Interviewer: The target is a lipocalin/cytosolic fatty-acid binding domain-containing protein from Metatheria: MMKAVLLGGLLGLLWGSPVQADDVPLQDNFDNSKFQGMWYITAAASDDEDFLAMKDMMKMPVTFVTPLANGDLSVKIVFPGPDGGCQKVDAIFTKGAMPGQFSNPAMGQEDISVLSSDYKHYAILRIKMNKGPVQRVMMQLYCRSPELFAEGAQKMQMLAPKLNLNPSQGAIFPQSDECNSALTE

The starting minibinder is: DEELTEQMAILIKILFDFGGTKESLERILVEFMEKYGKEKMKSLLKMGKERYKDDPDFTEFLEDFYKKYLQ

Modelled complex:
């Protein structure tokens, strides 16, 4: 019995432990109402090939989060497009099993988790999506201002390896003026 | 122009994968079509369907757009 337990644990370590993705903590006692409002997406990292192709030409998105009475989040994302115009995307984060967990079942399965937030300065989000048999992951650093929040960036750097993300898969987004009018709406 | 069309196709795919509503993505595509014309939109849809042929949900979204606005 003890030999089987030791062999199972050792084999798990040798074969790319499944605990890596499941060890990332979630924000304790997440509060939708404190998460509401405007967030600048100052940085992101992902193993998604389309993100990697575009990341160095992307500029800082801004999101507007509105909690709904049923526990969902209504999200509007504005960002500069490749044609210099301002793009606006709507999303609904459907509440999941735990506070701070959401999904978007209308567009396929997407697992959205708030990993860490102090609500006043930063939030770190993890987004998982299934592309057939392959799962991709993104981590995003939300900030209340367009300046990168150093403590949040440090926490993102500490969490990224646990999601099998390295620095070359990330970008810090520059701010731009293309969406200024959308910011004052 | 071909570079812009490719960049827009990739952007729509990213937004599709990360949970943008089909209505908001459709709105982005309509604005692109109004700005650059139907022929440029057909090029975008053709490029997107070929680039992402392994994603049937996304290619169905692009085909539905074609049927609604370009057929």
């Amino acid at each position: 019995m003890m030999k089987a337990v030791l062999l199972g644990g050792l084999l798990g370590l040798l074969w790319g432990s499944p605990v890596q993705a499941d060890d990332v903590p979630l924000q304790d006692n997440f509060d939708n109402s404190k998460f509401q409002g405007m967030w600048y997406i100052t940085a992101a990292a992902s193993d998604d090939e389309d993100f990697l192709a575009m990341k160095d030409m992307m500029k800082m998105p801004v999101t507007f989060v509105t909690p709904l009475a049923n526990g969902d989040l209504s999200v509007k994302i504005v960002f500069p497009g490749p044609d210099g115009g301002c793009q606006k995307v709507d999303a609904i984060f459907t509440k999941g099993a735990m506070p701070g967990q959401f999904s978007n079942p209308a567009m396929g399965q997407e697992d959205i988790s708030v990993l860490s937030s102090d609500y006043k300065h930063y939030a770190i989000l993890r987004i998982k999506m299934n592309k057939g048999p392959v799962q991709r992951v993104m981590m995003q650093l939300y900030c209340r201002s367009p300046e990168l929040f150093a403590e949040g960036a440090q926490k993102m750097q500490m969490l990224a390896p646990k999601l099998n993300l390295n620095p070359s898969q990330g970008a810090i987004f520059p701010q731009s003026d293309e969406c200024n009018s959308a910011l004052t709406e | 122009d071909e570079e812009l069309t490719e960049q827009m196709a990739i952007l729509i795919k990213i937004l599709f994968d990360f949970g943008g509503t089909k209505e908001s993505l459709e709105r982005i595509l309509v604005e692109f079509m109004e700005k650059y014309g139907k022929e440029k939109m057909k090029s975008l849809l053709k490029m997107g369907k070929e680039r992402y042929k392994d994603d049937p949900d996304f290619t169905e979204f692009l085909e539905d757009f074609y049927k609604k606005y370009l057929q």

Designer: Every structure and binding effect we discuss is predicted by computation rather than measured.

Interviewer: Would S24H in the binder mature affinity?

Designer: No, predicted affinity falls sharply. S24, in helix 2, lies against target V89 and D90 and hydrogen-bonds to the D90 backbone. Histidine may be too bulky there, but the variant has no reliable pose to inspect.

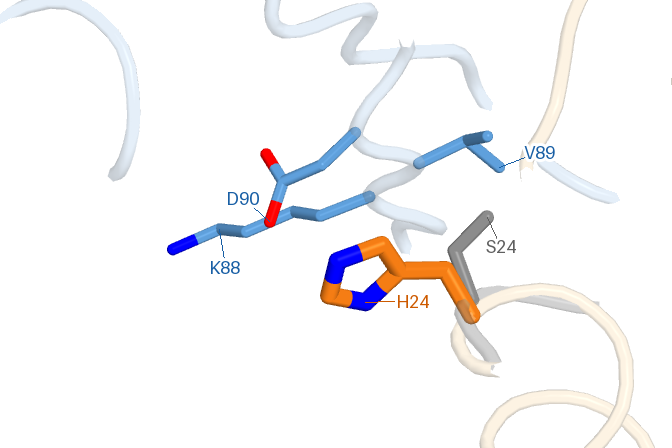
S24H near target K88, V89 and D90, with the old side chain gray, the new orange and target residues blue. The close-ups each come from a single predicted structure, whose polar contacts are dashed; only those that persist from model to model count as bonds in the text.

Interviewer: Which binds more tightly, the baseline or a design with L11V, I14T, F16A and F18K?

Designer: The baseline is predicted to, by far. These helix 1 residues meet a largely hydrophobic target surface including F79, M54, M107 and I127. Shrinking them or making them polar probably undermines that packing, though no dependable pose emerges and no single substitution can be blamed.

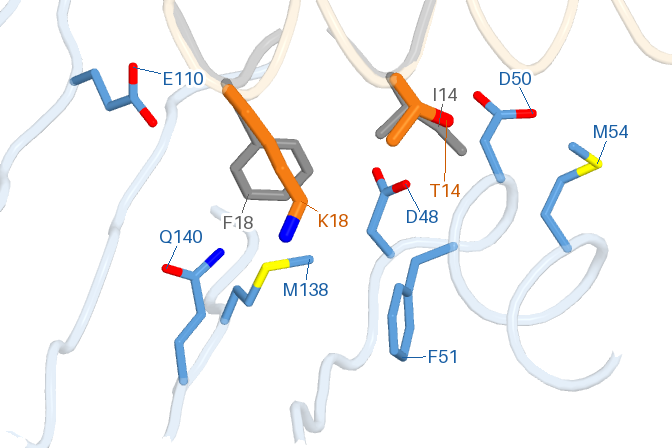
F18K and I14T laid onto the earlier pose, near target D50, M54 and M138.

Interviewer: True or false: K13Y with R27L would outperform the baseline.

Designer: False, they tie in the prediction. Y13 removes a positive charge near target K131, while L27 gives up a salt bridge to target D90. The effects may cancel, or both may be small.

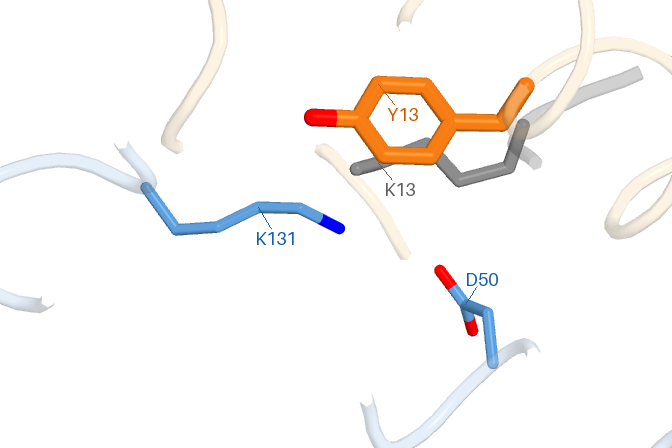
K13Y beside target D50 and K131.

Interviewer: Would T21Q count as affinity-maturing?

Designer: Yes, predicted affinity improves, and this becomes the baseline. The loop residue keeps its packing and backbone-to-backbone hydrogen bond with target D90 but loses threonine's side-chain bond. The contacts don't explain the gain.

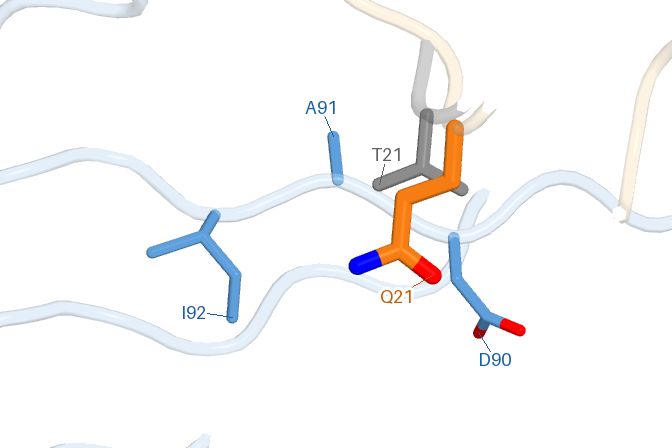
T21Q beside target D90, A91 and I92.

Interviewer: Compare L11M with the baseline: which is tighter?

Designer: Neither, as modelled, so L11 stays. Both side chains rest on target F79 and P82, which seem to accept either flexible hydrophobic residue.

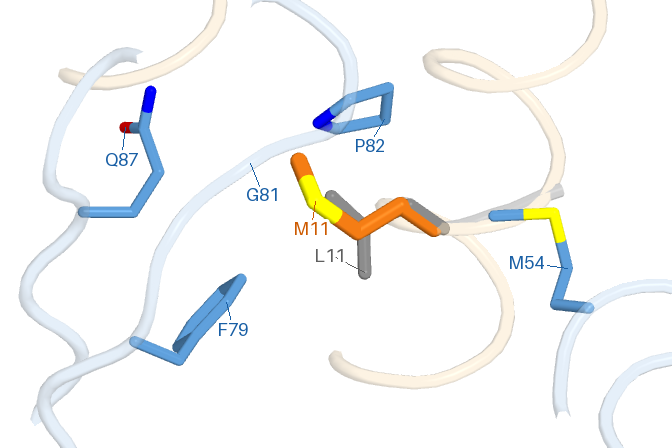
L11M near target F79, P82 and Q87.

Interviewer: True or false: G20S would beat the baseline.

Designer: False, a tie is predicted, and G20 stays. Serine settles against target V89, which the loop glycine only grazes, but so small an addition apparently counts for little.

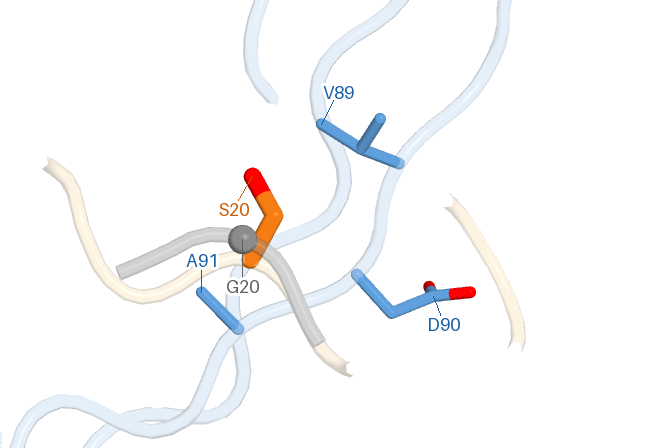
G20S near target V89, D90 and A91.

Interviewer: Would L11K with S24E raise affinity?

Designer: No, computed affinity drops steeply, and the binder cannot be placed reliably. Lysine brings charge to a position facing target F79 and P82, and glutamate puts an acid near target D90. Either could be responsible.

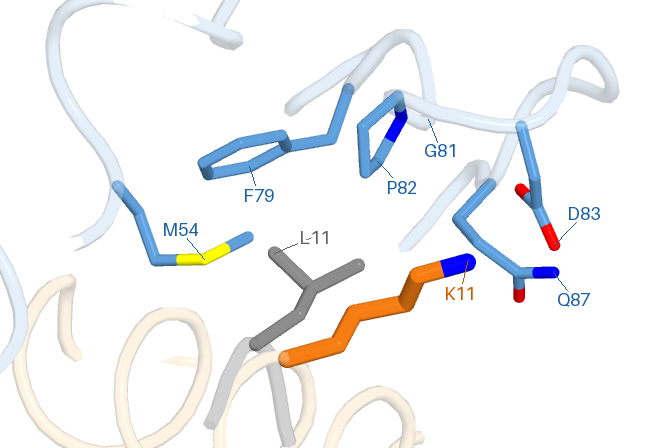
L11K near target M54, F79 and P82.

Interviewer: Which holds the target better, the baseline or Q7M, D17T and K22L together?

Designer: They look equivalent in the prediction, so the baseline stands. M7 and L22 keep their predecessors' partners. T17 removes an acid near target D48 and D50 but sacrifices a salt bridge to target K131, perhaps an even trade.

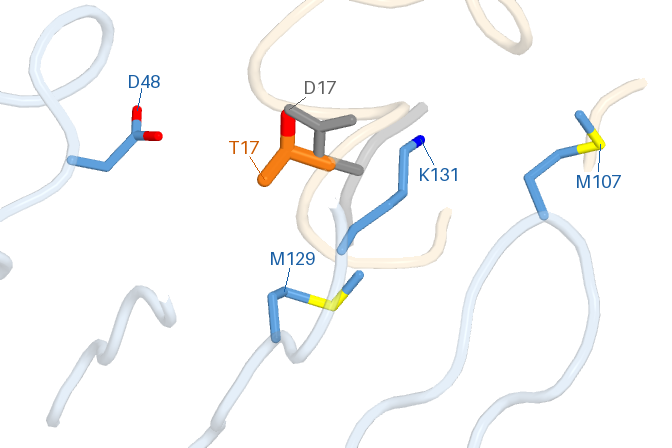
D17T near target D48, M129 and K131.

Interviewer: True or false: M8F, L11M and I28V would outperform the baseline.

Designer: True, binding is predicted to improve, and all three carry forward. F8 extends from target P82 to D83, M11 adds target Q87, and V28 keeps its contact there. Binder Y36 also gains a hydrogen bond to D83. Since L11M alone ties, the gain probably needs at least one of the others.

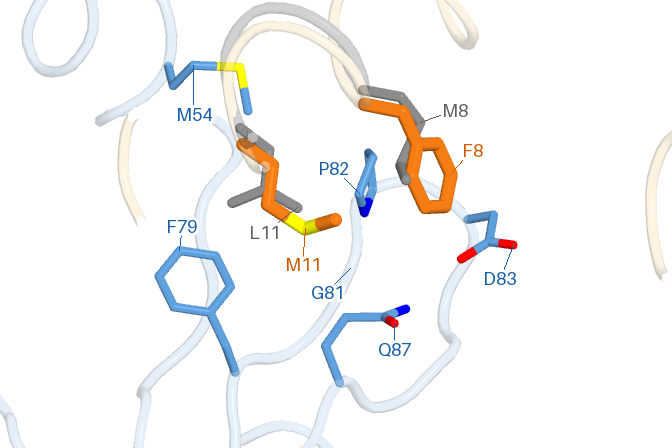
L11M and M8F near target F79, P82, D83 and Q87.

Interviewer: Would Q7V, F8Y and Q21K mature affinity?

Designer: No, they erode predicted affinity badly. Y8 adds hydrogen bonds to target D83 and Q87, and K21 reaches target I92, but V7 loses target M54 and binder L4 loses D83. The contacts don't readily explain so large a drop, and extra hydrogen bonds clearly guarantee nothing.

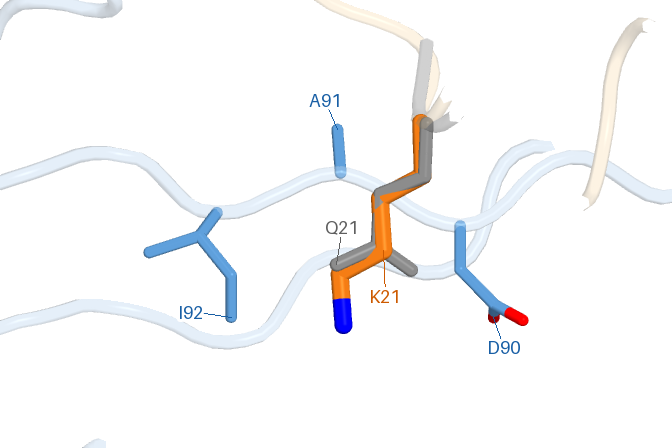
Q21K beside target D90, A91 and I92.

Interviewer: Which binds more tightly, the baseline or a design with L4Y, F8V, F18H and K22R?

Designer: The baseline, by prediction. V8 only brushes target P82, and binder Y36 loses its bond to target D83. H18 hydrogen-bonds to target E110 but puts a polar ring against target I127, M129 and M138. Poorer hydrophobic packing is a plausible cause.

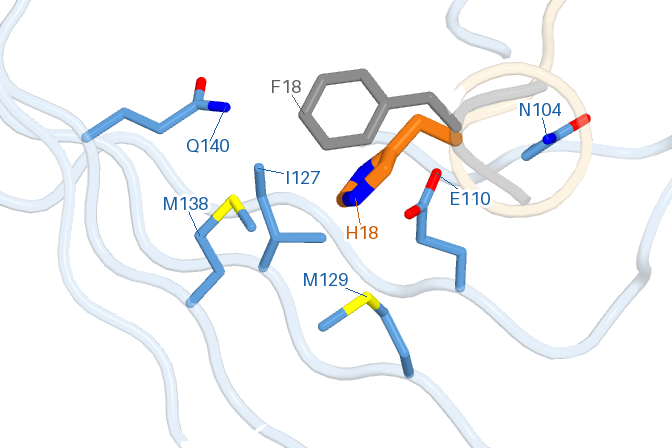
F18H among target E110, I127, M129 and M138.

Interviewer: True or false: G20I with Y52H would beat the baseline.

Designer: True, predicted binding strengthens, making this the baseline. I20 lies against target V89 and D90, and binder S24 and R27 gain a hydrogen bond and a salt bridge, respectively, to D90. H52, in helix 3, loses tyrosine's bond to target D50. Isoleucine looks the likelier contributor, though it isn't tested alone.

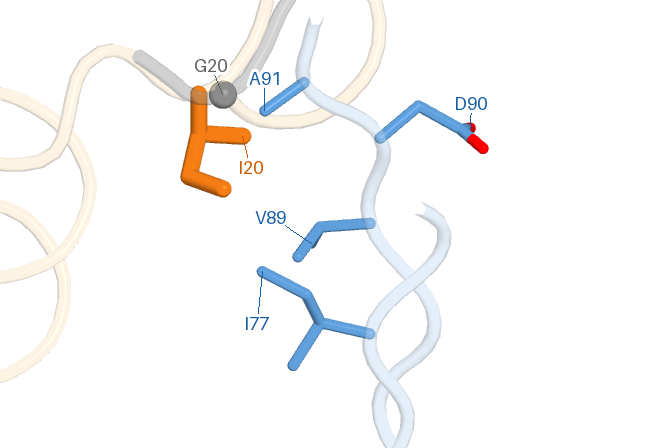
G20I near target I77, V89 and D90.

Interviewer: Would L15F, G19H, I20R and H52N improve affinity?

Designer: No, modelled affinity is far lower. R20 leaves target V89 and D90 for A106 and M107, while H19 meets target I77 and F93. Binder Q21 and S24 lose hydrogen bonds to D90, suggesting the loop is displaced from that strand.

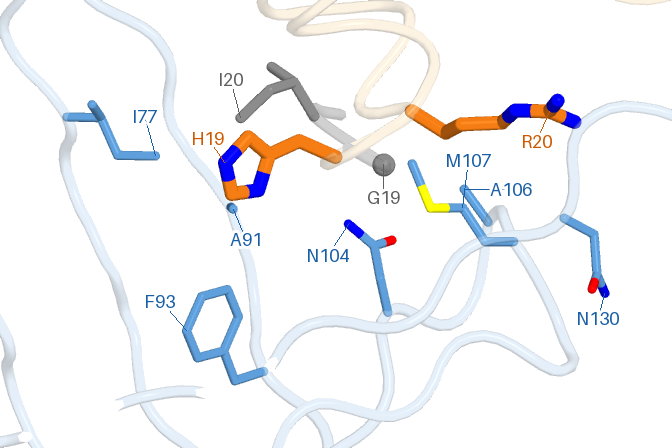
I20R and G19H near target I77, F93 and M107, with the old binder laid onto the new pose.

Interviewer: How does a design with G19I, I20G and H52Y compare with the baseline?

Designer: The baseline is predicted to bind more tightly. I19 reaches target I77 and V89, and Y52 regains target D50, but I20's packing disappears and the same hydrogen bonds to target D90 break. Isoleucine at 19 apparently cannot stand in for isoleucine at 20.

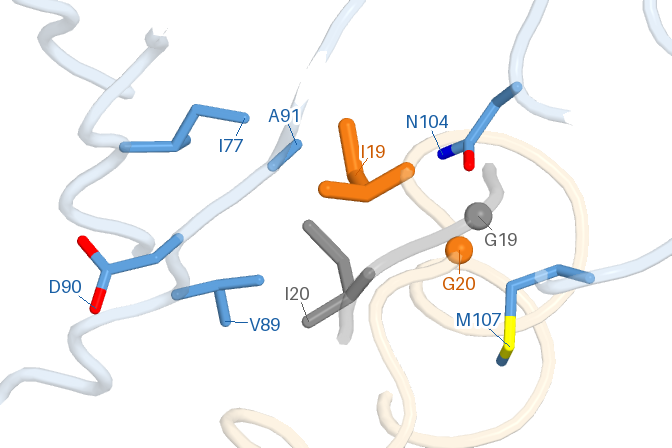
G19I and I20G near target I77, V89, D90 and N104.

Interviewer: True or false: I10K, F18L, G19F and Q21H would outperform the baseline.

Designer: False, it is expected to underperform by a wide margin. F19 finds target I112 and I127, but position 18 loses its backbone bond to target N104, and binder Q7 and I14 lose target M54. A bulky residue at 19 may shift helix 1, although the other substitutions cloud that reading.

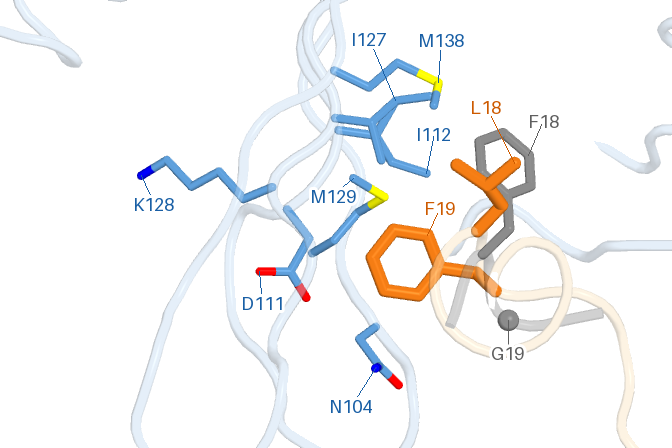
G19F and F18L near target N104, I112, I127 and M129.

Interviewer: Would E2K, F8M, R27E and V28I be affinity-maturing?

Designer: No, predicted affinity suffers greatly. M8 loses target D83, and E27 forfeits arginine's salt bridge to target D90 and its bond to the target K88 backbone. Position 2 stays off the interface. I28 adds packing on target Q87 and V89, seemingly too little to compensate.

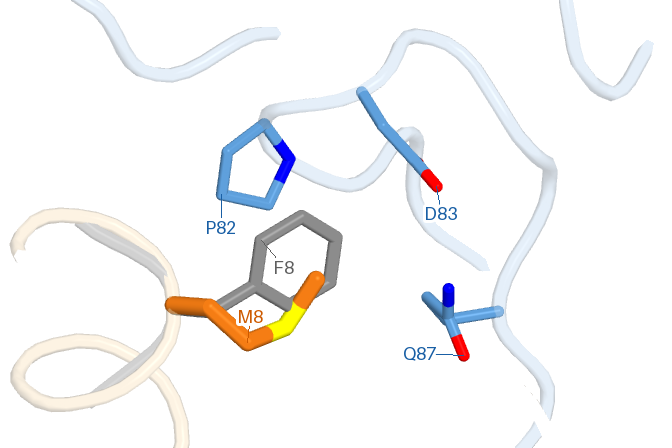
F8M beside target P82, D83 and Q87.

Interviewer: Which is tighter, the baseline or a design with A9L, D17T, K22L and H52Y?

Designer: The variant, as predicted, and it becomes the baseline. T17 removes the acid near target D48 and D50, L22 meets target M107, and Y52 restores its hydrogen bond to D50. L9 makes no lasting target contact. D17T and K22L also appear in an earlier tie, so the gain may depend on their new surroundings or on the other substitutions.

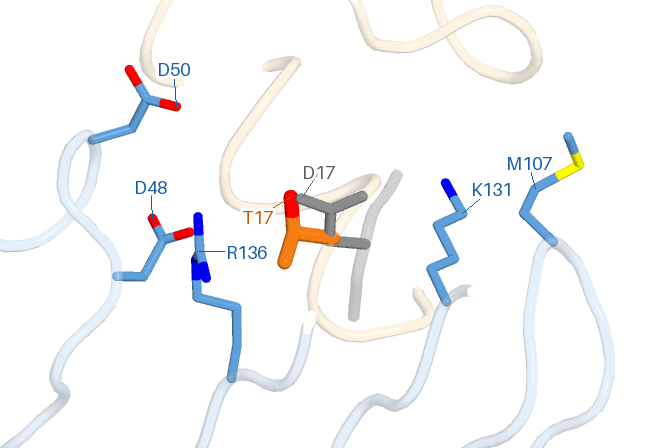
D17T near target D48, D50 and K131.

Interviewer: True or false: Q7L, L15N and T17D would beat the baseline.

Designer: False, computed binding weakens. L7 loses target M54, and polar N15 hardly reaches target F79. D17 recovers its salt bridge to target K131, but again sits near target D48 and D50, while binder D55 loses its own bridge to K131. Lost packing and repulsion may both contribute.

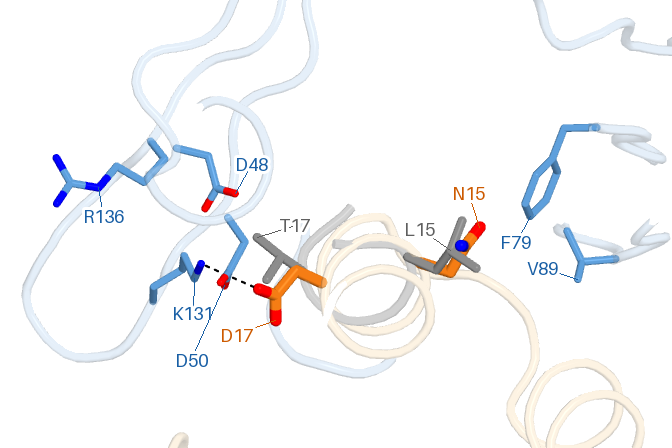
T17D and L15N near target D48, D50, F79 and K131.

Interviewer: Which design comes out best overall?

Designer: The one carrying M8F, A9L, L11M, D17T, G20I, T21Q, K22L and I28V. It has a confidently modelled interface and is predicted to bind far better than the start: DEELTEQFLIMIKILFTFGIQLESLERVLVEFMEKYGKEKMKSLLKMGKERYKDDPDFTEFLEDFYKKYLQ

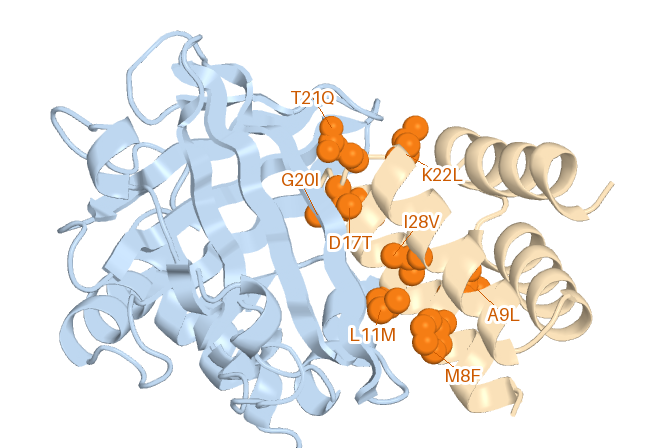
The final complex, with the target pale blue, the binder pale orange and side chains differing from the start as orange spheres.

Interviewer: What does this target want from a binder?

Designer: The predictions favor a hydrophobic face on helix 1: phenylalanine at 8 against target P82 and D83, methionine or leucine at 11 and leucine at 15 against target F79, isoleucine at 14 against target F51 and M54, and phenylalanine at 18 against target I127 and M138. Glutamine or methionine at 7 keeps contact with M54.

They also favor a loop and helix 2 that follow the target strand at V89 and D90. In the binder, that means glycine at 19, isoleucine at 20, glutamine at 21 with its backbone hydrogen bond, and a small serine at 24. Binder R27 bridges to D90, though leucine is tolerated there in one pairing. Around the edges, neutral T17 sits near target D48, L22 covers target M107, and Y52 bonds to target D50.

The predictions disfavor small or polar replacements on the hydrophobic face, bulk at 19, histidine at 24, and acids at 24 or 27. Apart from S24H, those warnings rest on combined substitutions, so each remains an inference.